Student: How can a minibinder grip a site where exposed strand backbone and aromatic side chains lie beside both acids and bases? The target is a type II toxin-antitoxin system RelE/ParE family toxin from Micromonosporaceae.

Target: MDIWFGDNETAELCSRAAKLTARWGAAGGMAVGRRLLQIEAAPTVEALLALPGGLRRDATDDTWMINVGNVAVIRFALDDRTSDGAGTVRVLSVSDQPAGRTRR

Starting binder: SELERERDEILEELKRRSRSAAERGEESAAAFAILRRALSHFKRNPNSADVVERAADRAIREFPDDEELVAIARRAAKVVREIVRQ

Tutor: It has to match shape, hydrogen bonding and charge together. All structures and binding effects here are computed, and would need confirming by experiment.

Student: The first round is R44H, in binder helix 2. Arg44 touches target Trp4, hydrogen-bonds to Thr88 and forms a salt bridge with Asp80.

Tutor: It is predicted to be very helpful, and this variant becomes the parent sequence. His44 rests against target Trp4 and Thr88 without either polar link, and binder Asn47 loses a hydrogen bond to target Asn8. These contacts don't explain the gain.

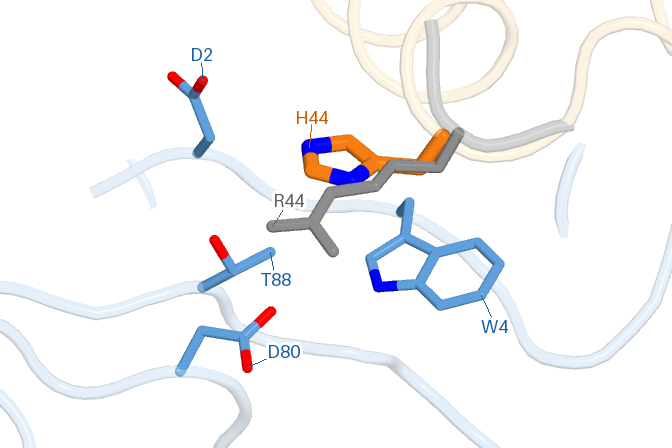
R44H beside target Trp4, Asp80 and Thr88, with the old side chain gray, the new one orange and target residues blue. Each close-up shows one of several predicted models, with close polar atoms joined by dashes; only those that persist from model to model count as bonds in the text.

Student: What about I34M, also in helix 2? Ile34 touches target Ser15.

Tutor: The variant is predicted to bind better, so the substitution stays. Met34 reaches target Arg16 and Ala17 as well as Ser15, probably because its longer, unbranched chain can follow the surface.

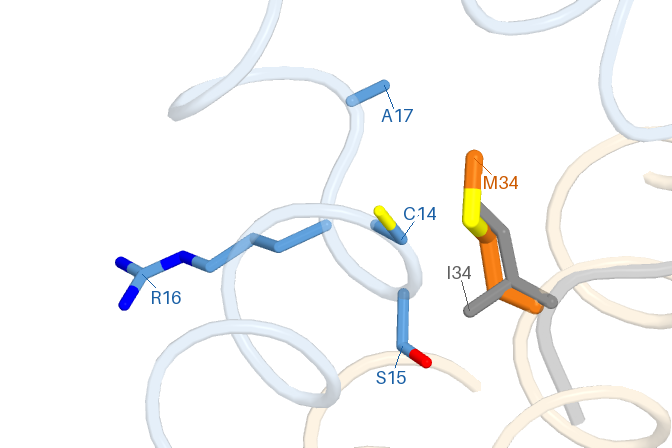
I34M with target Ser15, Arg16 and Ala17.

Student: And H41V? In helix 2, His41 lies against target Phe5 and Ala11, hydrogen-bonding to Asn8 and the Phe5 backbone.

Tutor: That is expected to hurt badly, and His41 stays. No reliable bound arrangement emerges. Valine cannot make side-chain hydrogen bonds, so it likely removes an anchor.

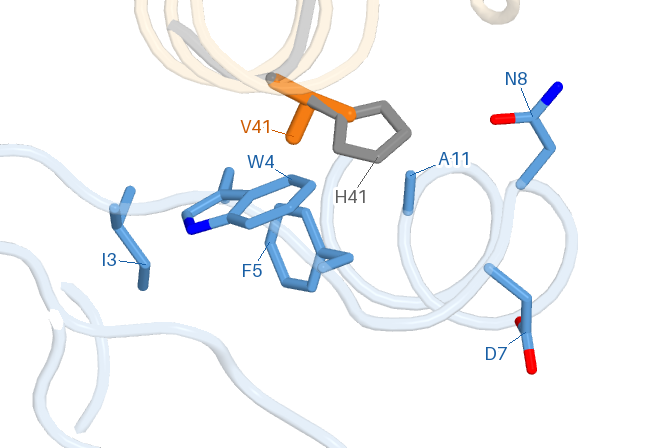
H41V laid onto the earlier design's pose, near target Trp4, Phe5, Asn8 and Ala11.

Student: How does R37F fare? Arg37, in helix 2, touches target Phe5 and Leu36, hydrogen-bonds to the Cys14 backbone and pairs with Glu40.

Tutor: It is predicted to be harmless but no improvement, so Arg37 remains. The ring meets target Ile3, Phe5, Leu36 and Leu37. Nonpolar contact may repay the lost polar links.

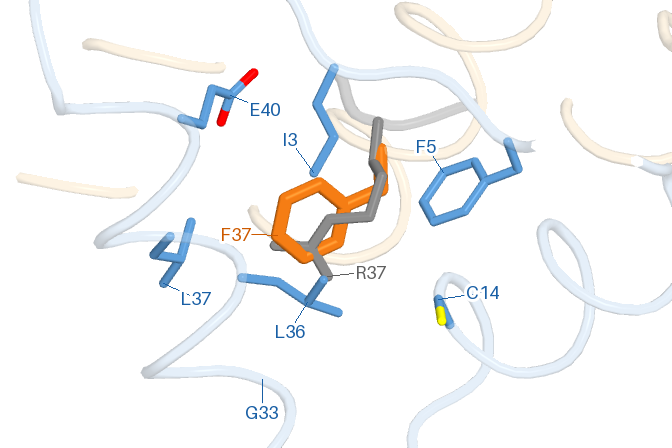
R37F among target Ile3, Phe5, Leu36, Leu37 and Glu40.

Student: In helix 3, Arg54 forms a salt bridge with target Glu12. What does R54E do?

Tutor: It is predicted to destabilize the complex greatly, and is dropped. Glu54 faces target Glu12, which also loses its bridge to binder Arg58. Uncompensated repulsion between the acids is a likely cause.

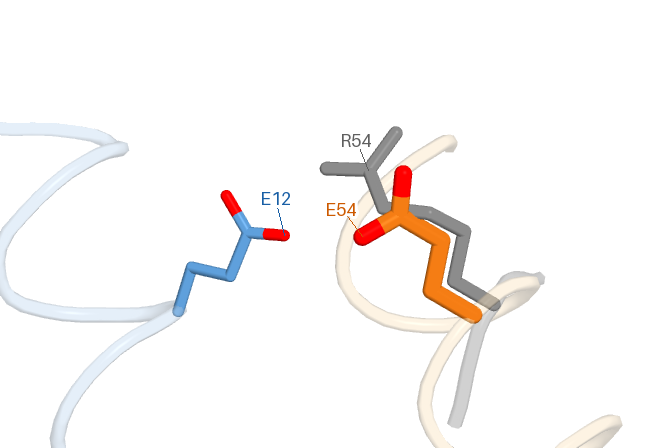
R54E beside target Glu12.

Student: What about M34Q, where methionine spans target Ser15, Arg16 and Ala17?

Tutor: It is far inferior by the score, so Met34 stays. Glutamine still touches target Ser15 and Arg16 but misses Ala17, suggesting that this small nonpolar contact matters.

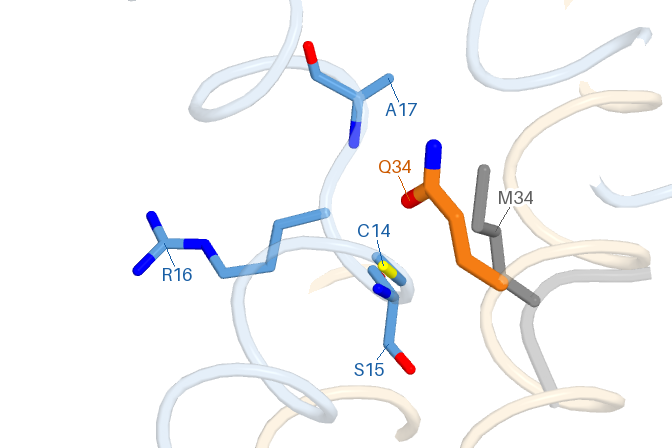
M34Q with target Ser15, Arg16 and Ala17.

Student: And R58E, in helix 3? Arg58 pairs with target Glu12, hydrogen-bonds to the Ser15 backbone and lies against Arg16.

Tutor: This is predicted to stabilize the complex greatly, and joins the parent sequence. Glu58 forms a salt bridge with target Arg16 and a hydrogen bond to the Ala17 backbone. Turning repulsion into attraction probably outweighs the links given up.

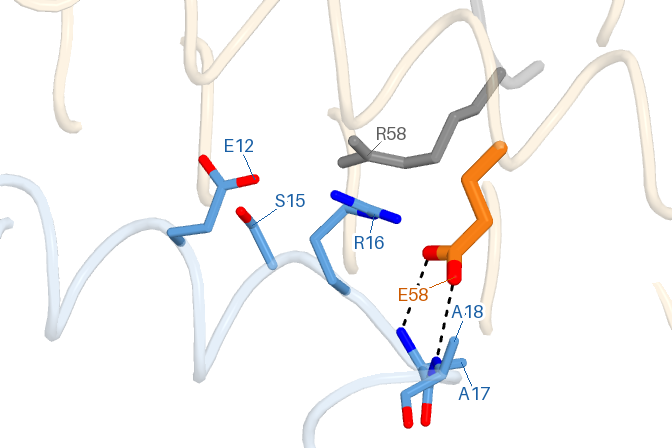
R58E near target Glu12, Ser15, Arg16 and Ala17.

Student: Then comes E58K, replacing the glutamate that contacts target Arg16 and Ala17.

Tutor: The variant is predicted to bind much worse, and Glu58 is retained. Lysine only grazes target Arg16, with neither the bridge nor the backbone bond. That supports a preference for negative charge here.

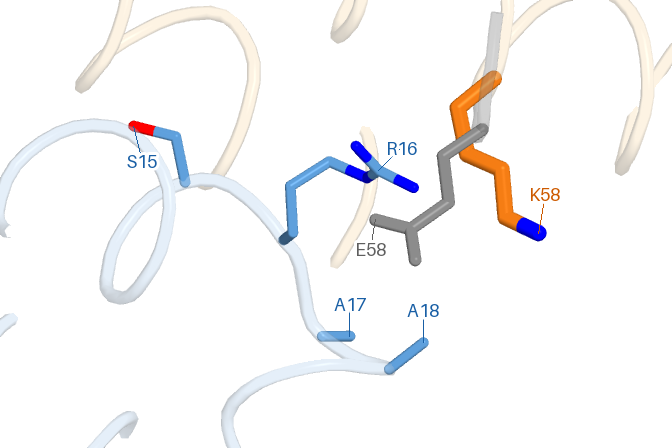
E58K beside target Arg16 and Ala17.

Student: What of R54N? Arg54 now pairs with target Glu12 while sitting near Arg16.

Tutor: The two are level by the score, so the parent sequence stands. Asn54 hydrogen-bonds to target Glu12. Relief from repulsion by Arg16 may offset the lost salt bridge.

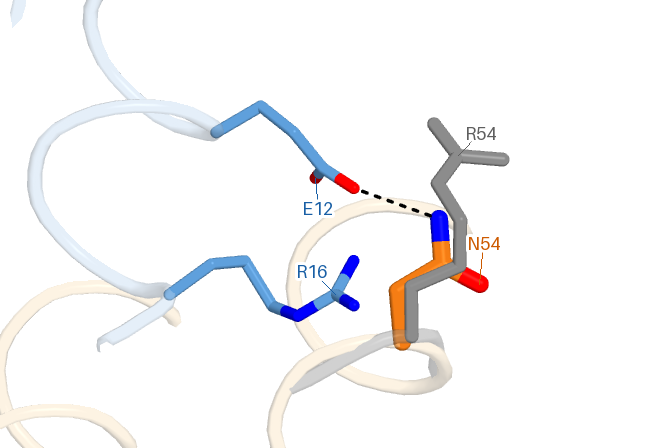
R54N with target Glu12 and Arg16.

Student: And R37L? Arg37 still contacts target Phe5, Cys14, Leu36 and Glu40.

Tutor: It is expected neither to help nor to hurt, and is not kept. Leucine settles against target Ile3, Phe5 and Leu37, while binder Arg36 pairs with target Glu40. These gains may balance the losses, which include binder Met34's contacts with target Arg16 and Ala17.

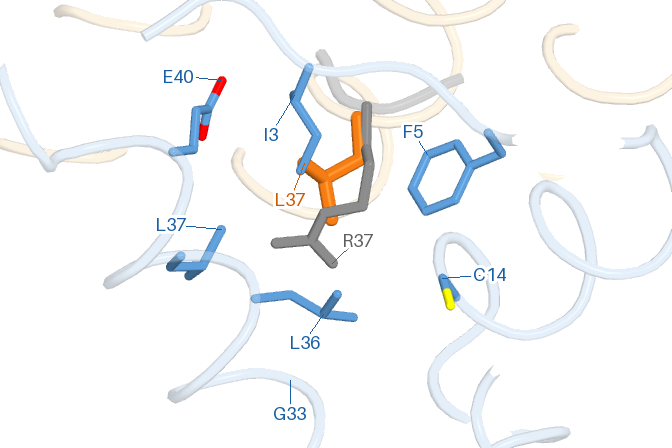
R37L among target Ile3, Phe5, Leu37 and Glu40.

Student: Ala33, in helix 2, just brushes target Leu37. How does A33V do?

Tutor: It is predicted to be neutral, and alanine stays. Valine makes fuller contact with that leucine, but apparently the extra nonpolar surface adds little.

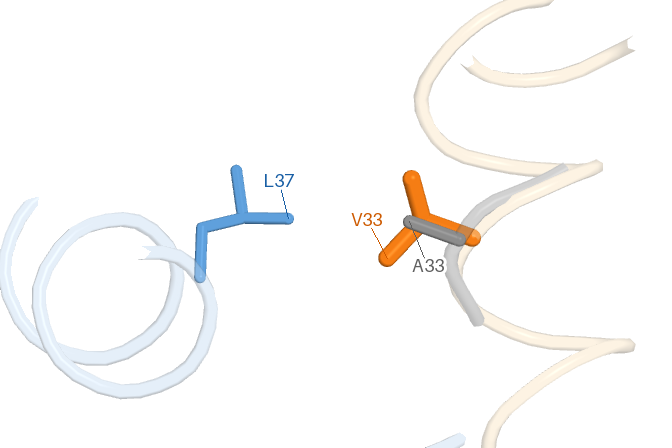
A33V beside target Leu37.

Student: What does R54E do in the present parent sequence, where Arg54 pairs with target Glu12 near Arg16?

Tutor: Here it is predicted to be harmless, though it isn't adopted. Glu54 now forms a salt bridge with target Arg16, whereas earlier it faced Glu12 without a partner. The two backgrounds differ only by R58E, so position 58 seems to govern what position 54 tolerates.

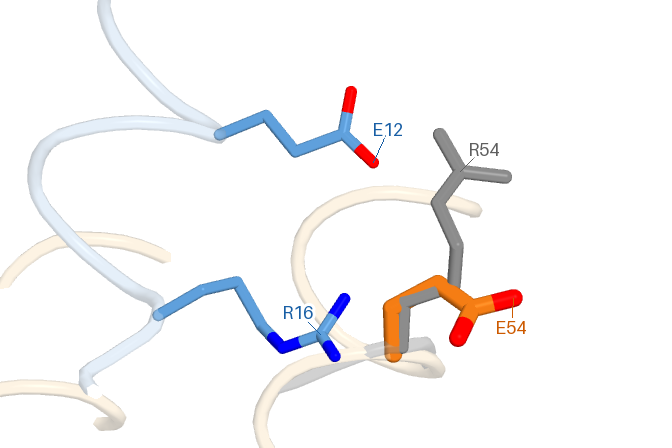
R54E with target Glu12 and Arg16.

Student: And S40F, in helix 2? Ser40 hydrogen-bonds to the backbone of target Ile3.

Tutor: Predicted binding hardly moves, so serine remains. Phenylalanine covers target Asp2, Ile3, Trp4 and Thr88, perhaps making up for losing that bond and another between binder Asn45 and target Asn8.

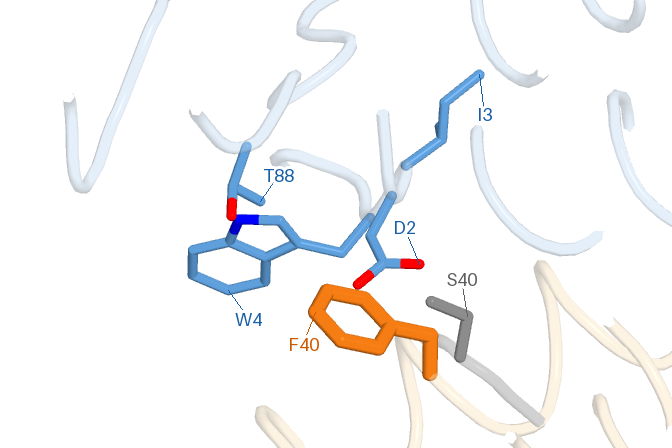
S40F near target Asp2, Ile3, Trp4 and Thr88.

Student: How about M34Q in this background? Met34 now touches target Ser15, Arg16, Ala17 and Leu20.

Tutor: This time it is about equal by the score, and methionine stays. Gln34 touches target Ser15 and Ala17. Keeping Ala17, which it missed before R58E, may explain the tolerance.

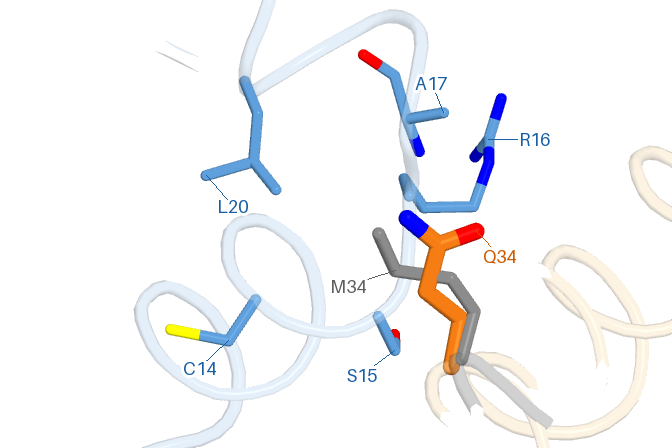
M34Q with target Ser15, Arg16, Ala17 and Leu20.

Student: In a binder loop, Asn47 hydrogen-bonds to target Asn8 through both backbone and side chain. What about N47D?

Tutor: It is expected to make little difference, and isn't carried forward. Aspartate scarcely reaches target Asn8, so those bonds seem dispensable.

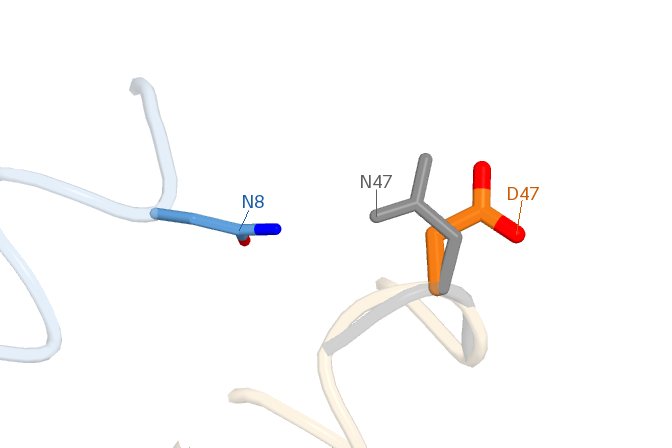
N47D beside target Asn8.

Student: And H44R, where histidine now rests on target Trp4?

Tutor: The reversal is predicted to be harmless, with no gain, so His44 stays. Arginine touches target Trp4 and regains its links to Asp80 and Thr88. Histidine's earlier advantage is absent in this background, and the contacts don't show why.

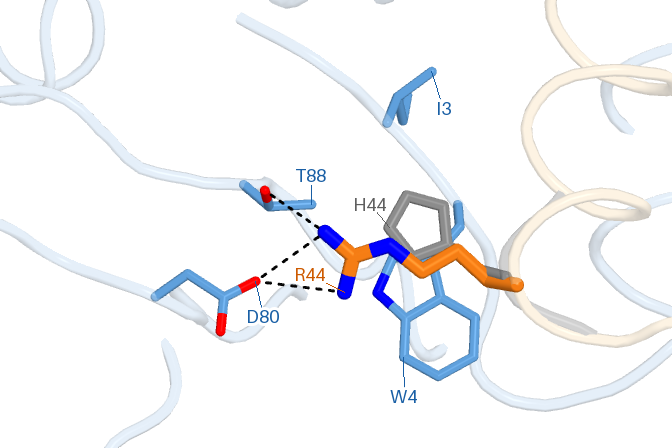
H44R near target Trp4, Asp80 and Thr88.

Student: Which design comes out best overall?

Tutor: The one carrying R44H+I34M+R58E, predicted to bind far better than the start: SELERERDEILEELKRRSRSAAERGEESAAAFAMLRRALSHFKHNPNSADVVERAADEAIREFPDDEELVAIARRAAKVVREIVRQ

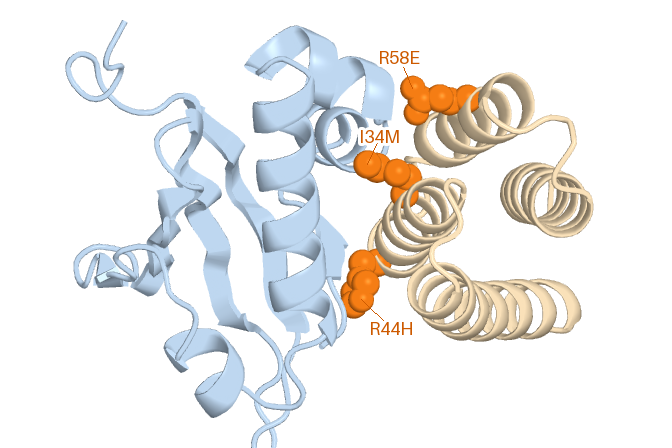
The whole final complex, with the target pale blue, the binder pale orange and side chains that differ from the start as orange spheres.

Student: So what does this target want from a binder?

Tutor: The predictions favor histidine at binder position 41, hydrogen-bonding to target Asn8 and the Phe5 backbone, and an acid at 58 facing target Arg16. At 34 they favor a long side chain reaching target Ala17, with methionine more dependable than glutamine. At 44, against target Trp4, histidine matches or beats arginine, depending on the background.

Binder position 37 accepts arginine, leucine or phenylalanine, and extra bulk at 33 or 40 brings no predicted gain. The predictions argue against valine at 41, positive charge at 58, and either Glu54 or Gln34 while the binder still carries Arg58.